Substitutions in a nanobody designed against a divalent cation tolerance protein

The target was a divalent cation tolerance protein from Parvularculaceae: MTSIIFLYATAPDFETARKIAAALVEKKFAACVNILGGSTSIYRWRGAVETAEEITFIVKTHEGAASSARDLILRLHPYETPCVAALRVDPGASNAAFLDWIRAESGGAPGP

The starting binder was a nanobody (VHH): EVQLVESGGGLVQAGGSLRLSCVASGITIKDDPNAWYRQPPGNERDWVATIFEESTHYADSVKGRFTVSRDNAKNTLYLQMNSLEPEDTATYYCWDNDNQIWGQGTLVTVSS

Modelled complex:
């Protein structure tokens, strides 16, 4: 059974996140995208600690579409090294019907 | 009449190789995400490999052994399968994401 993947990602602003989310759902690379409220990022970059305000979004997909989803995010993202990280969803601890819905709505993954 | 037609399946001994073809008719696949899936006997259809904009991605179980490619002039998707194992026995299906269509499948049987 195809594994469910959530992509954890950030964008510099809501409009960027919204544009990326719309493209992902339209291409059927994801079943949905949750755009969360703002986040404060504290990070080290080129030897300095920096702070930025960002928008976190979560892409709900499966392993057959996840790499295509990542590639689309990278293409539309204004940063050269954007945060896009894949998280495997545990099927045994999850609502199976919800995982099946993700498979059905993210093209190329037949349900159980 | 839009269709994908797989061919190249058959019986092969473990350690052998096969090349599968998927010919598209009524659509042009060159800009689409295309994928191979497989359905082992008595099991669900699992993702194998994806090609999108010259990038290729593989399930862990086939990395290093399988290669997906596309010939845009022939409107054809390929799967080169090397070092085949009995666990690779399945019906192999091609998939076109933009048109949301499957092929009819081609059976690959890998004997010990």
């Amino acid at each position: 059974m195809t594994s469910i993947i959530f992509l954890y990602a950030t964008a510099p602003d809501f409009e960027t996140a919204r544009k990326i989310a719309a493209a992902l759902v339209e291409k059927k690379f994801a079943a949905c995208v949750n755009i969360l409220g703002g986040s404060t990022s504290i990070y080290r970059w080129r030897g300095a600690v920096e702070t930025a305000e960002e928008i976190t979004f979560i892409v709900k997909t499966h392993e057959g579409a996840a790499s295509s989803a990542r590639d689309l995010i990278l293409r539309l993202h204004p940063y050269e090294t954007p945060c896009v990280a894949a998280l495997r969803v545990d099927p045994g601890a999850s609502n199976a019907a919800f995982l099946d819905w993700i498979r059905a709505e993210s093209g190329g993954a037949p349900g159980p | 009449e839009v269709q994908l037609v797989e061919s190249g399946g058959g019986l092969v001994q473990a350690g052998g190789s096969l090349r599968l073809s998927c010919v598209a008719s009524g659509i042009t696949i060159k800009d689409d995400p295309n994928a191979w899936y497989r359905q082992p006997p008595g099991n669900e259809r699992d993702w194998v490999a994806t090609i999108f904009e010259e990038s290729t991605h593989y399930a862990d179980s086939v990395k290093g052994r399988f290669t997906v490619s596309r010939d845009n002039a022939k409107n054809t998707l390929y799967l080169q399968m090397n070092s085949l194992e009995p666990e690779d026995t399945a019906t192999y299906y091609c998939w076109d994401n933009d048109n949301q269509i499957w092929g009819q499948g081609t059976l690959v049987t890998v004997s010990s």

The site comprised the target's Lys27 to Phe29, a loop and helix from Glu63 to Arg75, and a glycine-rich tail around Gly108. Binder Pro33 (CDR1) and Phe52 (CDR2) lay against target Phe29, while binder Glu53 and Asp98 formed salt bridges with target Arg75 and Lys27, respectively. Binder Tyr37, Trp95 and Trp102 met the tail. Numbering is sequential along each chain and follows no antibody scheme.

All structures and binding outcomes here were predicted computationally, not measured. Each mutant was made from, and compared with, the best design up to that point, called the template.

The mutant combining phenylalanine 52 to leucine and glutamate 53 to glutamine was predicted to bind the target far worse. In the template, these CDR2 residues supplied a ring against target Phe29 and Ser68 and a negative charge beside target Arg75. The mutant could not be placed reliably on the target, and this pair alone did not show which loss mattered.

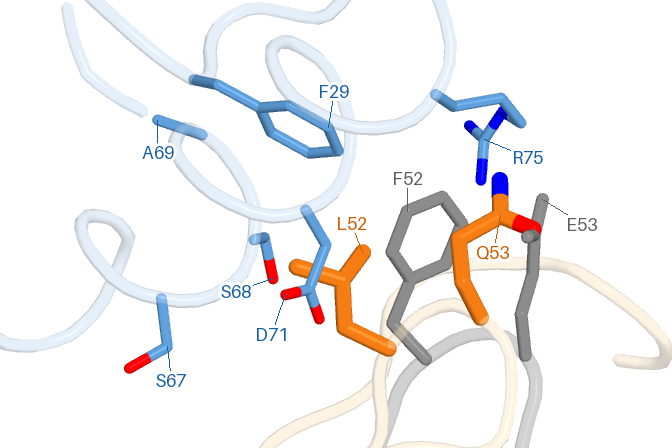
Phenylalanine 52 to leucine and glutamate 53 to glutamine, overlaid on the template's pose, with old side chains gray, new ones orange, and target residues including Phe29, Ser68 and Arg75 blue. Here and below, any dashes link polar atoms that lie close in one sampled model; a bond that most other predictions lack is treated as absent in the text.

With tryptophan 95 to phenylalanine and asparagine 97 to glutamate, computed affinity declined sharply. In CDR3, Trp95 had covered target Gly107 and Gly108, and Asn97 had hydrogen-bonded to the backbone of target Lys27. No dependable complex emerged. Glutamate cannot donate a side-chain hydrogen bond as asparagine can, which offered one possible explanation.

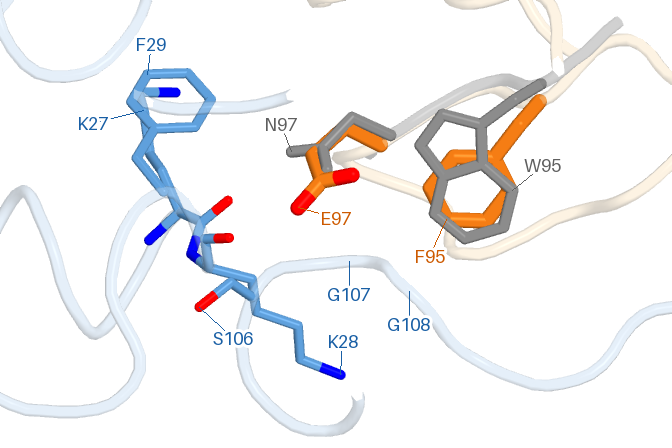
Tryptophan 95 to phenylalanine and asparagine 97 to glutamate, near target Lys27, Gly107 and Gly108.

Proline 33 to isoleucine with glutamate 53 to glycine yielded a much looser predicted binder. The pair replaced the rigid ring against target Phe29 and removed the side chain paired with target Arg75. Both changes could have made the binder's loops more flexible, but the mutant's position was too uncertain to reveal new contacts.

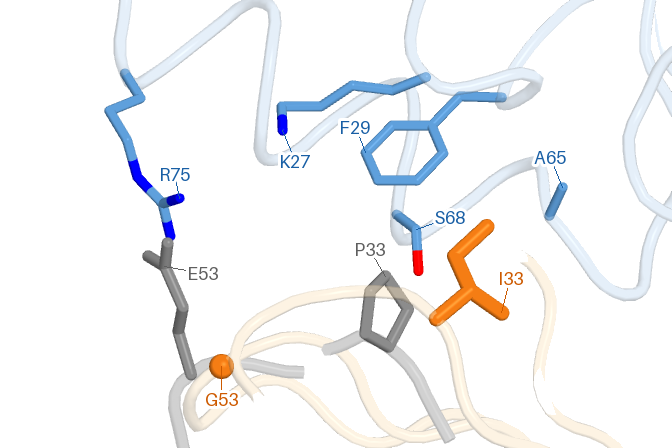
Proline 33 to isoleucine and glutamate 53 to glycine, near target Phe29 and Arg75.

After serine 55 to lysine, predicted affinity stayed roughly level with the template's. Both side chains at this CDR2 position only grazed target Asp71, so the added positive charge found no salt bridge despite the nearby acid. The substitution was not retained.

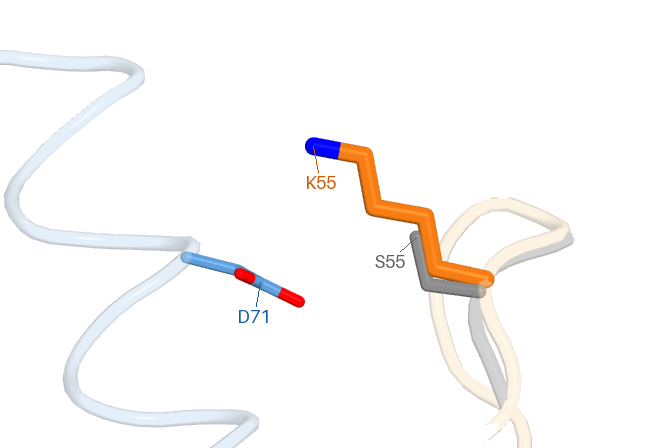
Serine 55 to lysine, beside target Asp71.

Adding asparagine 34 to threonine and phenylalanine 52 to tyrosine was expected to make little difference to binding. Binder position 34, in CDR1, had no persistent target contact in either form. Binder Tyr52 still rested on target Phe29, though no longer on Ser68, suggesting that an aromatic ring preserved the more useful contact. Neither change was kept.

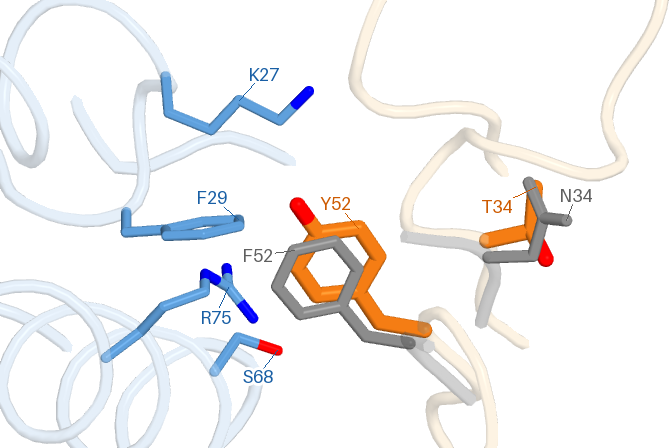
Asparagine 34 to threonine and phenylalanine 52 to tyrosine, with target Phe29 and Ser68.

With glutamate 53 to glutamine alone, the modelled binder appeared to match the template, which stayed unchanged. A hydrogen bond to target Arg75 replaced the salt bridge, and binder Asn97 gained contact with target Phe29. The charge thus seemed dispensable, pointing to Leu52, alone or in combination, as the first mutant's liability.

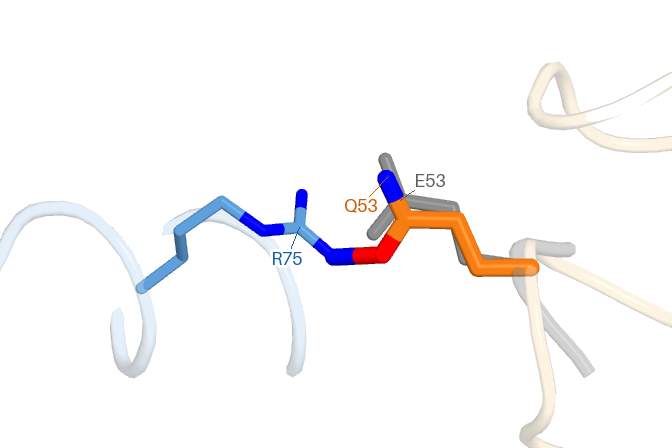
Glutamate 53 to glutamine, beside target Arg75.

The mutant carrying phenylalanine 52 to leucine and aspartate 98 to lysine was predicted to bind far worse. It gave up the aromatic ring against target Phe29 and put a positive charge where CDR3 had paired with target Lys27. No trustworthy arrangement of the complex was obtained. Leucine again came under suspicion, although charge repulsion could also have contributed.

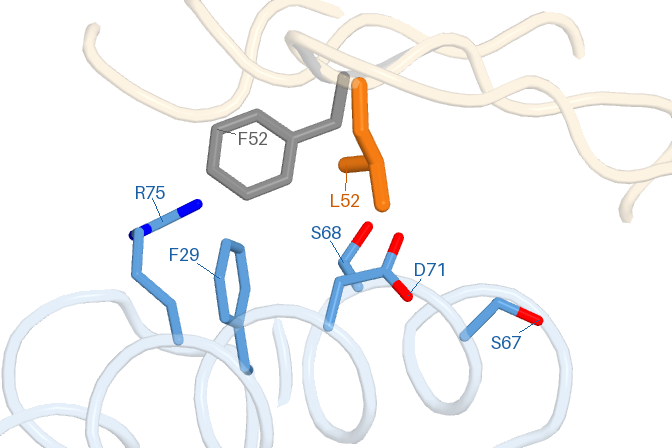
Phenylalanine 52 to leucine, overlaid on the template's pose near target Phe29, Ser68 and Arg75.

For phenylalanine 52 to tryptophan, affinity improved over the template in silico. The larger indole kept the contacts with target Phe29 and Ser68 and extended to Lys27, Leu72 and Arg75. It probably covered more of the surface between Phe29 and the helix, where even lysine and arginine offer nonpolar stems for packing. This mutant became the template.

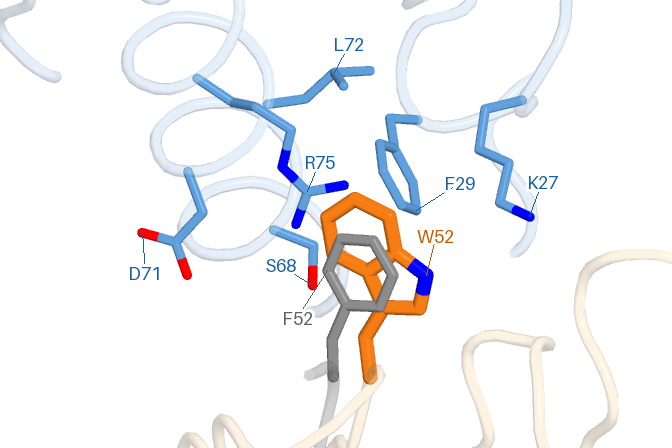
Phenylalanine 52 to tryptophan, among target Lys27, Phe29, Ser68, Leu72 and Arg75.

Glutamate 54 to alanine with histidine 57 to alanine yielded a tighter predicted binder. In CDR2, position 54 had no lasting target contact before or after. His57 had touched target Ser67 and hydrogen-bonded to Asp71, whereas Ala57 only brushed Ser67. Binder Ser55 now hydrogen-bonded to target Arg70 and Asp71, binder Pro33 reached target Ser68, and binder Pro33 and Trp52 left target Lys27. Smaller side chains may have let the loop settle differently against the helix, though neither was tested alone. Both were carried forward.

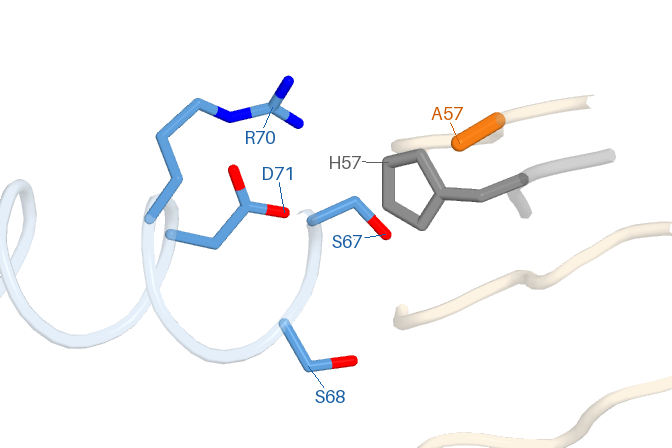
Histidine 57 to alanine, near target Ser67, Arg70 and Asp71.

On reverting tryptophan 52 to phenylalanine, predicted affinity sank below the template's. The smaller ring held target Phe29 and Ser68 but lost Asp71, Leu72 and Arg75. Binder Pro33 also parted from target Ser68, and binder Ser55 from target Arg70. The indole's reach seemed useful in this background, and it stayed.

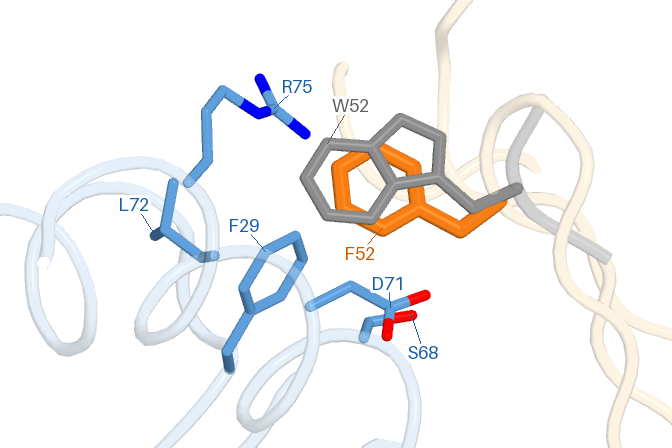
Tryptophan 52 to phenylalanine, with target Phe29, Ser68, Asp71, Leu72 and Arg75.

Introducing asparagine 97 to phenylalanine was expected to make binding much weaker. The ring kept contact with target Phe29 and added Ala65 and Gly107, but the hydrogen bond to the Lys27 backbone disappeared. Binder Tyr37 also lost its packing against target Gly108, and binder Ser55 its bond to target Arg70. Extra nonpolar contact apparently could not make up for a well-placed amide, and Asn97 was kept.

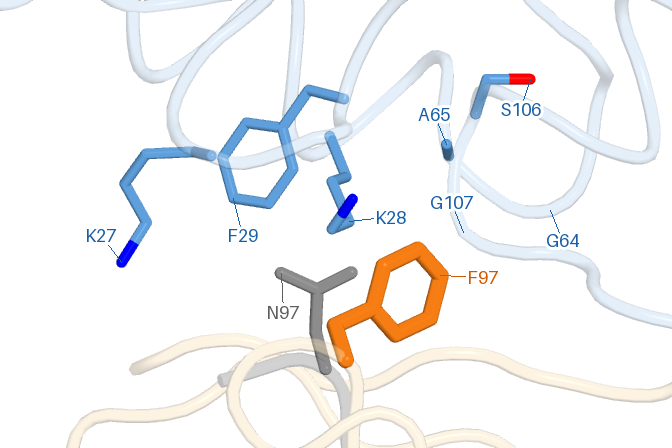
Asparagine 97 to phenylalanine, among target Lys27, Phe29, Ala65 and Gly107.

With proline 33 to arginine and aspartate 98 to glutamate in place, the modelled binder appeared to outbind the template. Pro33 had touched target Phe29 and Ser68; Arg33 lay along Phe29 and Ala65 and hydrogen-bonded to the backbone of target Lys28, Ser106 and Gly107. Binder Glu98 lost the salt bridge to target Lys27 and found no stable replacement. Binder Asn97 traded contact with target Phe29 for a bond to the Lys28 backbone, and binder Ser55 released target Arg70. Arginine's long stem and hydrogen-donating tip suit exposed backbone carbonyls and plausibly helped, although the substitutions were not separated. Both entered the template.

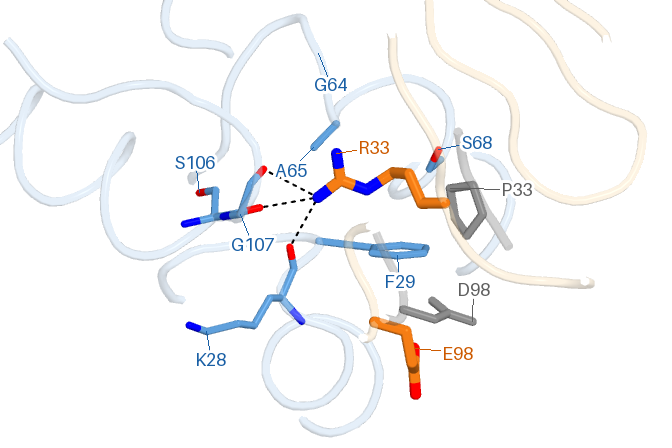
Proline 33 to arginine and aspartate 98 to glutamate, with target Lys28, Phe29, Ser106 and Gly107.

The tryptophan 52 to phenylalanine mutant of this new template was predicted to bind about as well. Phe52 retained target Phe29, Ser68 and Asp71 but not Leu72 or Arg75. Binder Asp32 gained a salt bridge with target Lys27, while binder Asn97 lost its bond to target Lys28. The same reversion had been costly earlier, so contacts from CDR1 may have reduced the reliance on the larger ring. Trp52 remained in the template.

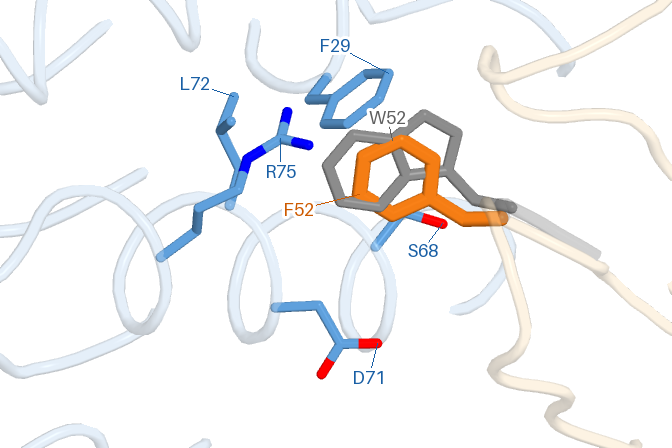
Tryptophan 52 to phenylalanine, near target Phe29, Ser68 and Asp71.

With arginine 33 to tyrosine and asparagine 97 to glycine, computed affinity declined steeply. Tyr33 packed broadly, including against target Phe29, Ala65 and Ser68, and bonded to the backbone of Gly64 and Gly107, but not Lys28 or Ser106. Gly97 lost the bonds to target Lys27 and Lys28 and scarcely reached Gly108. Binder Arg45, Trp95 and Trp102 also shed contacts with the target's tail. Tyrosine's packing evidently did not offset these losses, though the cost could not be assigned to either substitution.

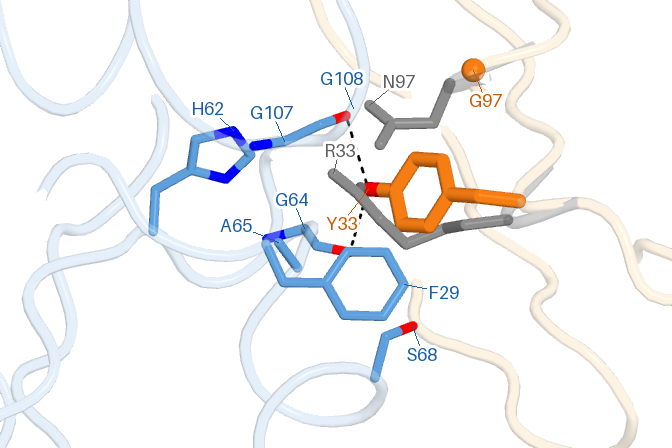
Arginine 33 to tyrosine and asparagine 97 to glycine, near target Phe29, Gly64, Gly107 and Gly108.

Arginine 33 to leucine with tryptophan 52 to tyrosine yielded a looser predicted binder. Leu33 preserved the packing against target Phe29 and Ala65 but could not reproduce arginine's hydrogen bonds. Tyr52 touched target Phe29 and Ser68 and bonded to Arg75, while binder Tyr37 lost its hold on target Gly108 and Pro110. Since smaller aromatics had sometimes been tolerated at 52, the missing arginine was a plausible but unproven cause.

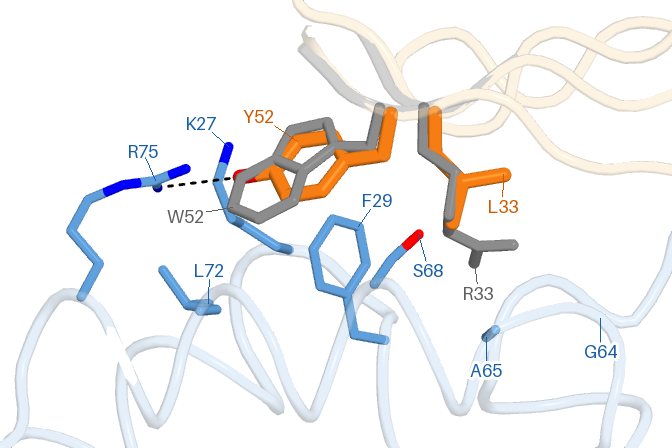
Arginine 33 to leucine and tryptophan 52 to tyrosine, with target Phe29, Ala65, Ser68 and Arg75.

After tryptophan 95 to phenylalanine, predicted affinity stayed about level, and the template was retained. Phe95 kept target Gly107 but not Gly108. Binder Arg33 lost its bond to target Gly107 and binder Tyr37 its contact with target Pro110, while binder Trp52 gained target Lys27. This tolerance suggested that Glu97 had been the greater problem in the second mutant, although the background differed.

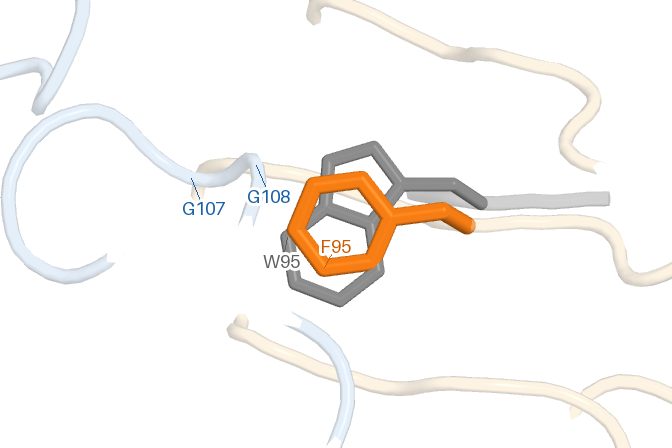
Tryptophan 95 to phenylalanine, beside target Gly107 and Gly108.

Adding threonine 50 to leucine and asparagine 97 to glycine was expected to weaken binding greatly. Thr50, in CDR2, had hydrogen-bonded to the backbone of target Gly64, and Asn97 to that of target Lys27 and Lys28. Neither replacement had a side chain able to do so, a likely handicap, but the complex was too poorly defined to confirm it.

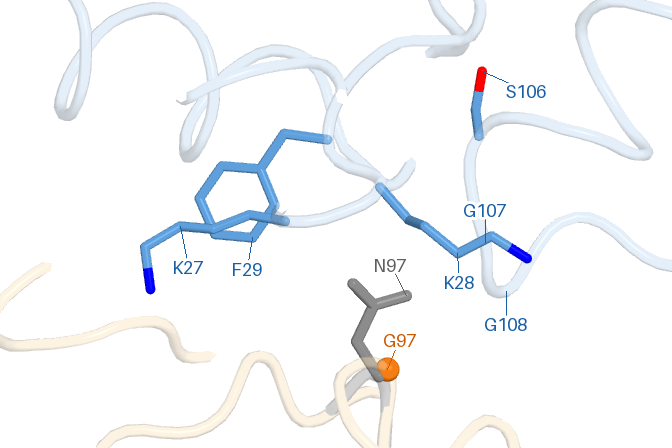
Asparagine 97 to glycine, overlaid on the template's pose near target Lys27, Lys28 and Phe29.

With arginine 33 to glutamine and serine 55 to leucine in place, the modelled binder appeared to underperform the template by a wide margin. The shorter Gln33 touched target Phe29 and bonded to Ser68, giving up arginine's backbone bonds. Leu55 rested on target Ser67 instead of bonding to Asp71. Along the target's tail, binder Tyr37 and Arg45 lost contacts, although binder Trp102 gained Ala109. Lost polar contacts at either substituted position could have contributed.

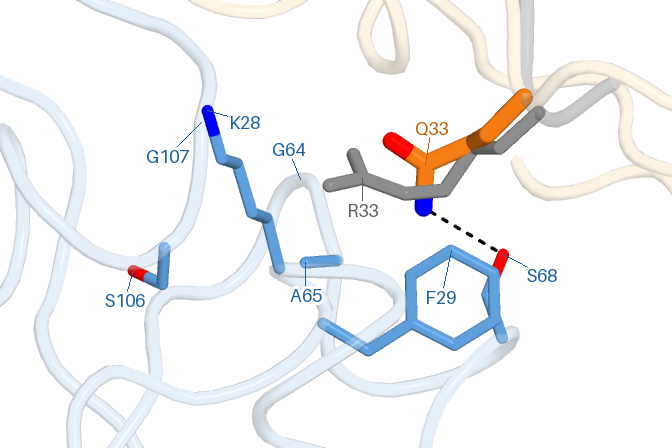
Arginine 33 to glutamine, among target Lys28, Phe29, Ser68, Ser106 and Gly107.

The best design overall carried proline 33 to arginine, phenylalanine 52 to tryptophan, glutamate 54 to alanine, histidine 57 to alanine and aspartate 98 to glutamate. It was predicted to bind far better than the starting nanobody, with a confidently modelled interface.

Its sequence was: EVQLVESGGGLVQAGGSLRLSCVASGITIKDDRNAWYRQPPGNERDWVATIWEASTAYADSVKGRFTVSRDNAKNTLYLQMNSLEPEDTATYYCWDNENQIWGQGTLVTVSS

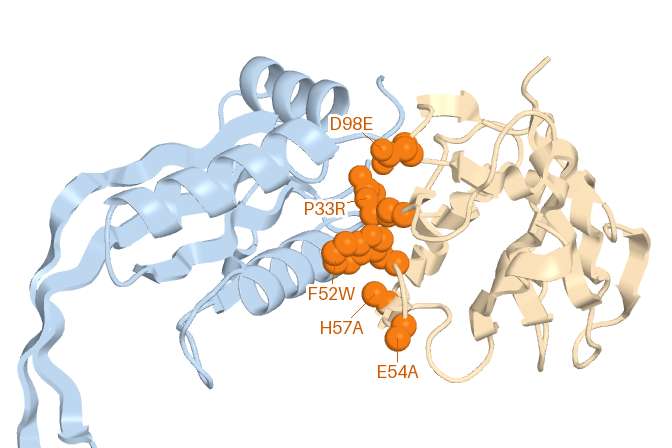
The whole final complex, with the target pale blue, the binder pale orange and side chains that differ from the start as orange spheres.

Taken together, the predictions favored a binder that packed around target Phe29 and hydrogen-bonded to the exposed backbone nearby. They preferred arginine at binder position 33, spanning target Lys28 and the start of the tail, and asparagine at 97. Position 52 called for an aromatic ring, with tryptophan the most dependable across backgrounds. Glutamine served as well as glutamate at 53, and phenylalanine as well as tryptophan at 95. Alanines at 54 and 57 were favored as a pair, and the salt bridge from 98 was not required.

Binder Thr50 and Ser55 supplied small hydroxyl groups for target Gly64 and Asp71. Framework Tyr37, Arg45 and Trp102 lined the target's tail, and Trp47 covered target Glu63 and Gly64, although these framework residues were never varied. The predictions argued most directly against phenylalanine at 97. On the evidence of paired substitutions, they also disfavored leucine at 52, glycine or glutamate at 97, and replacing Arg33. Broader packing was a poor trade when it came at the cost of hydrogen bonds to the target's backbone.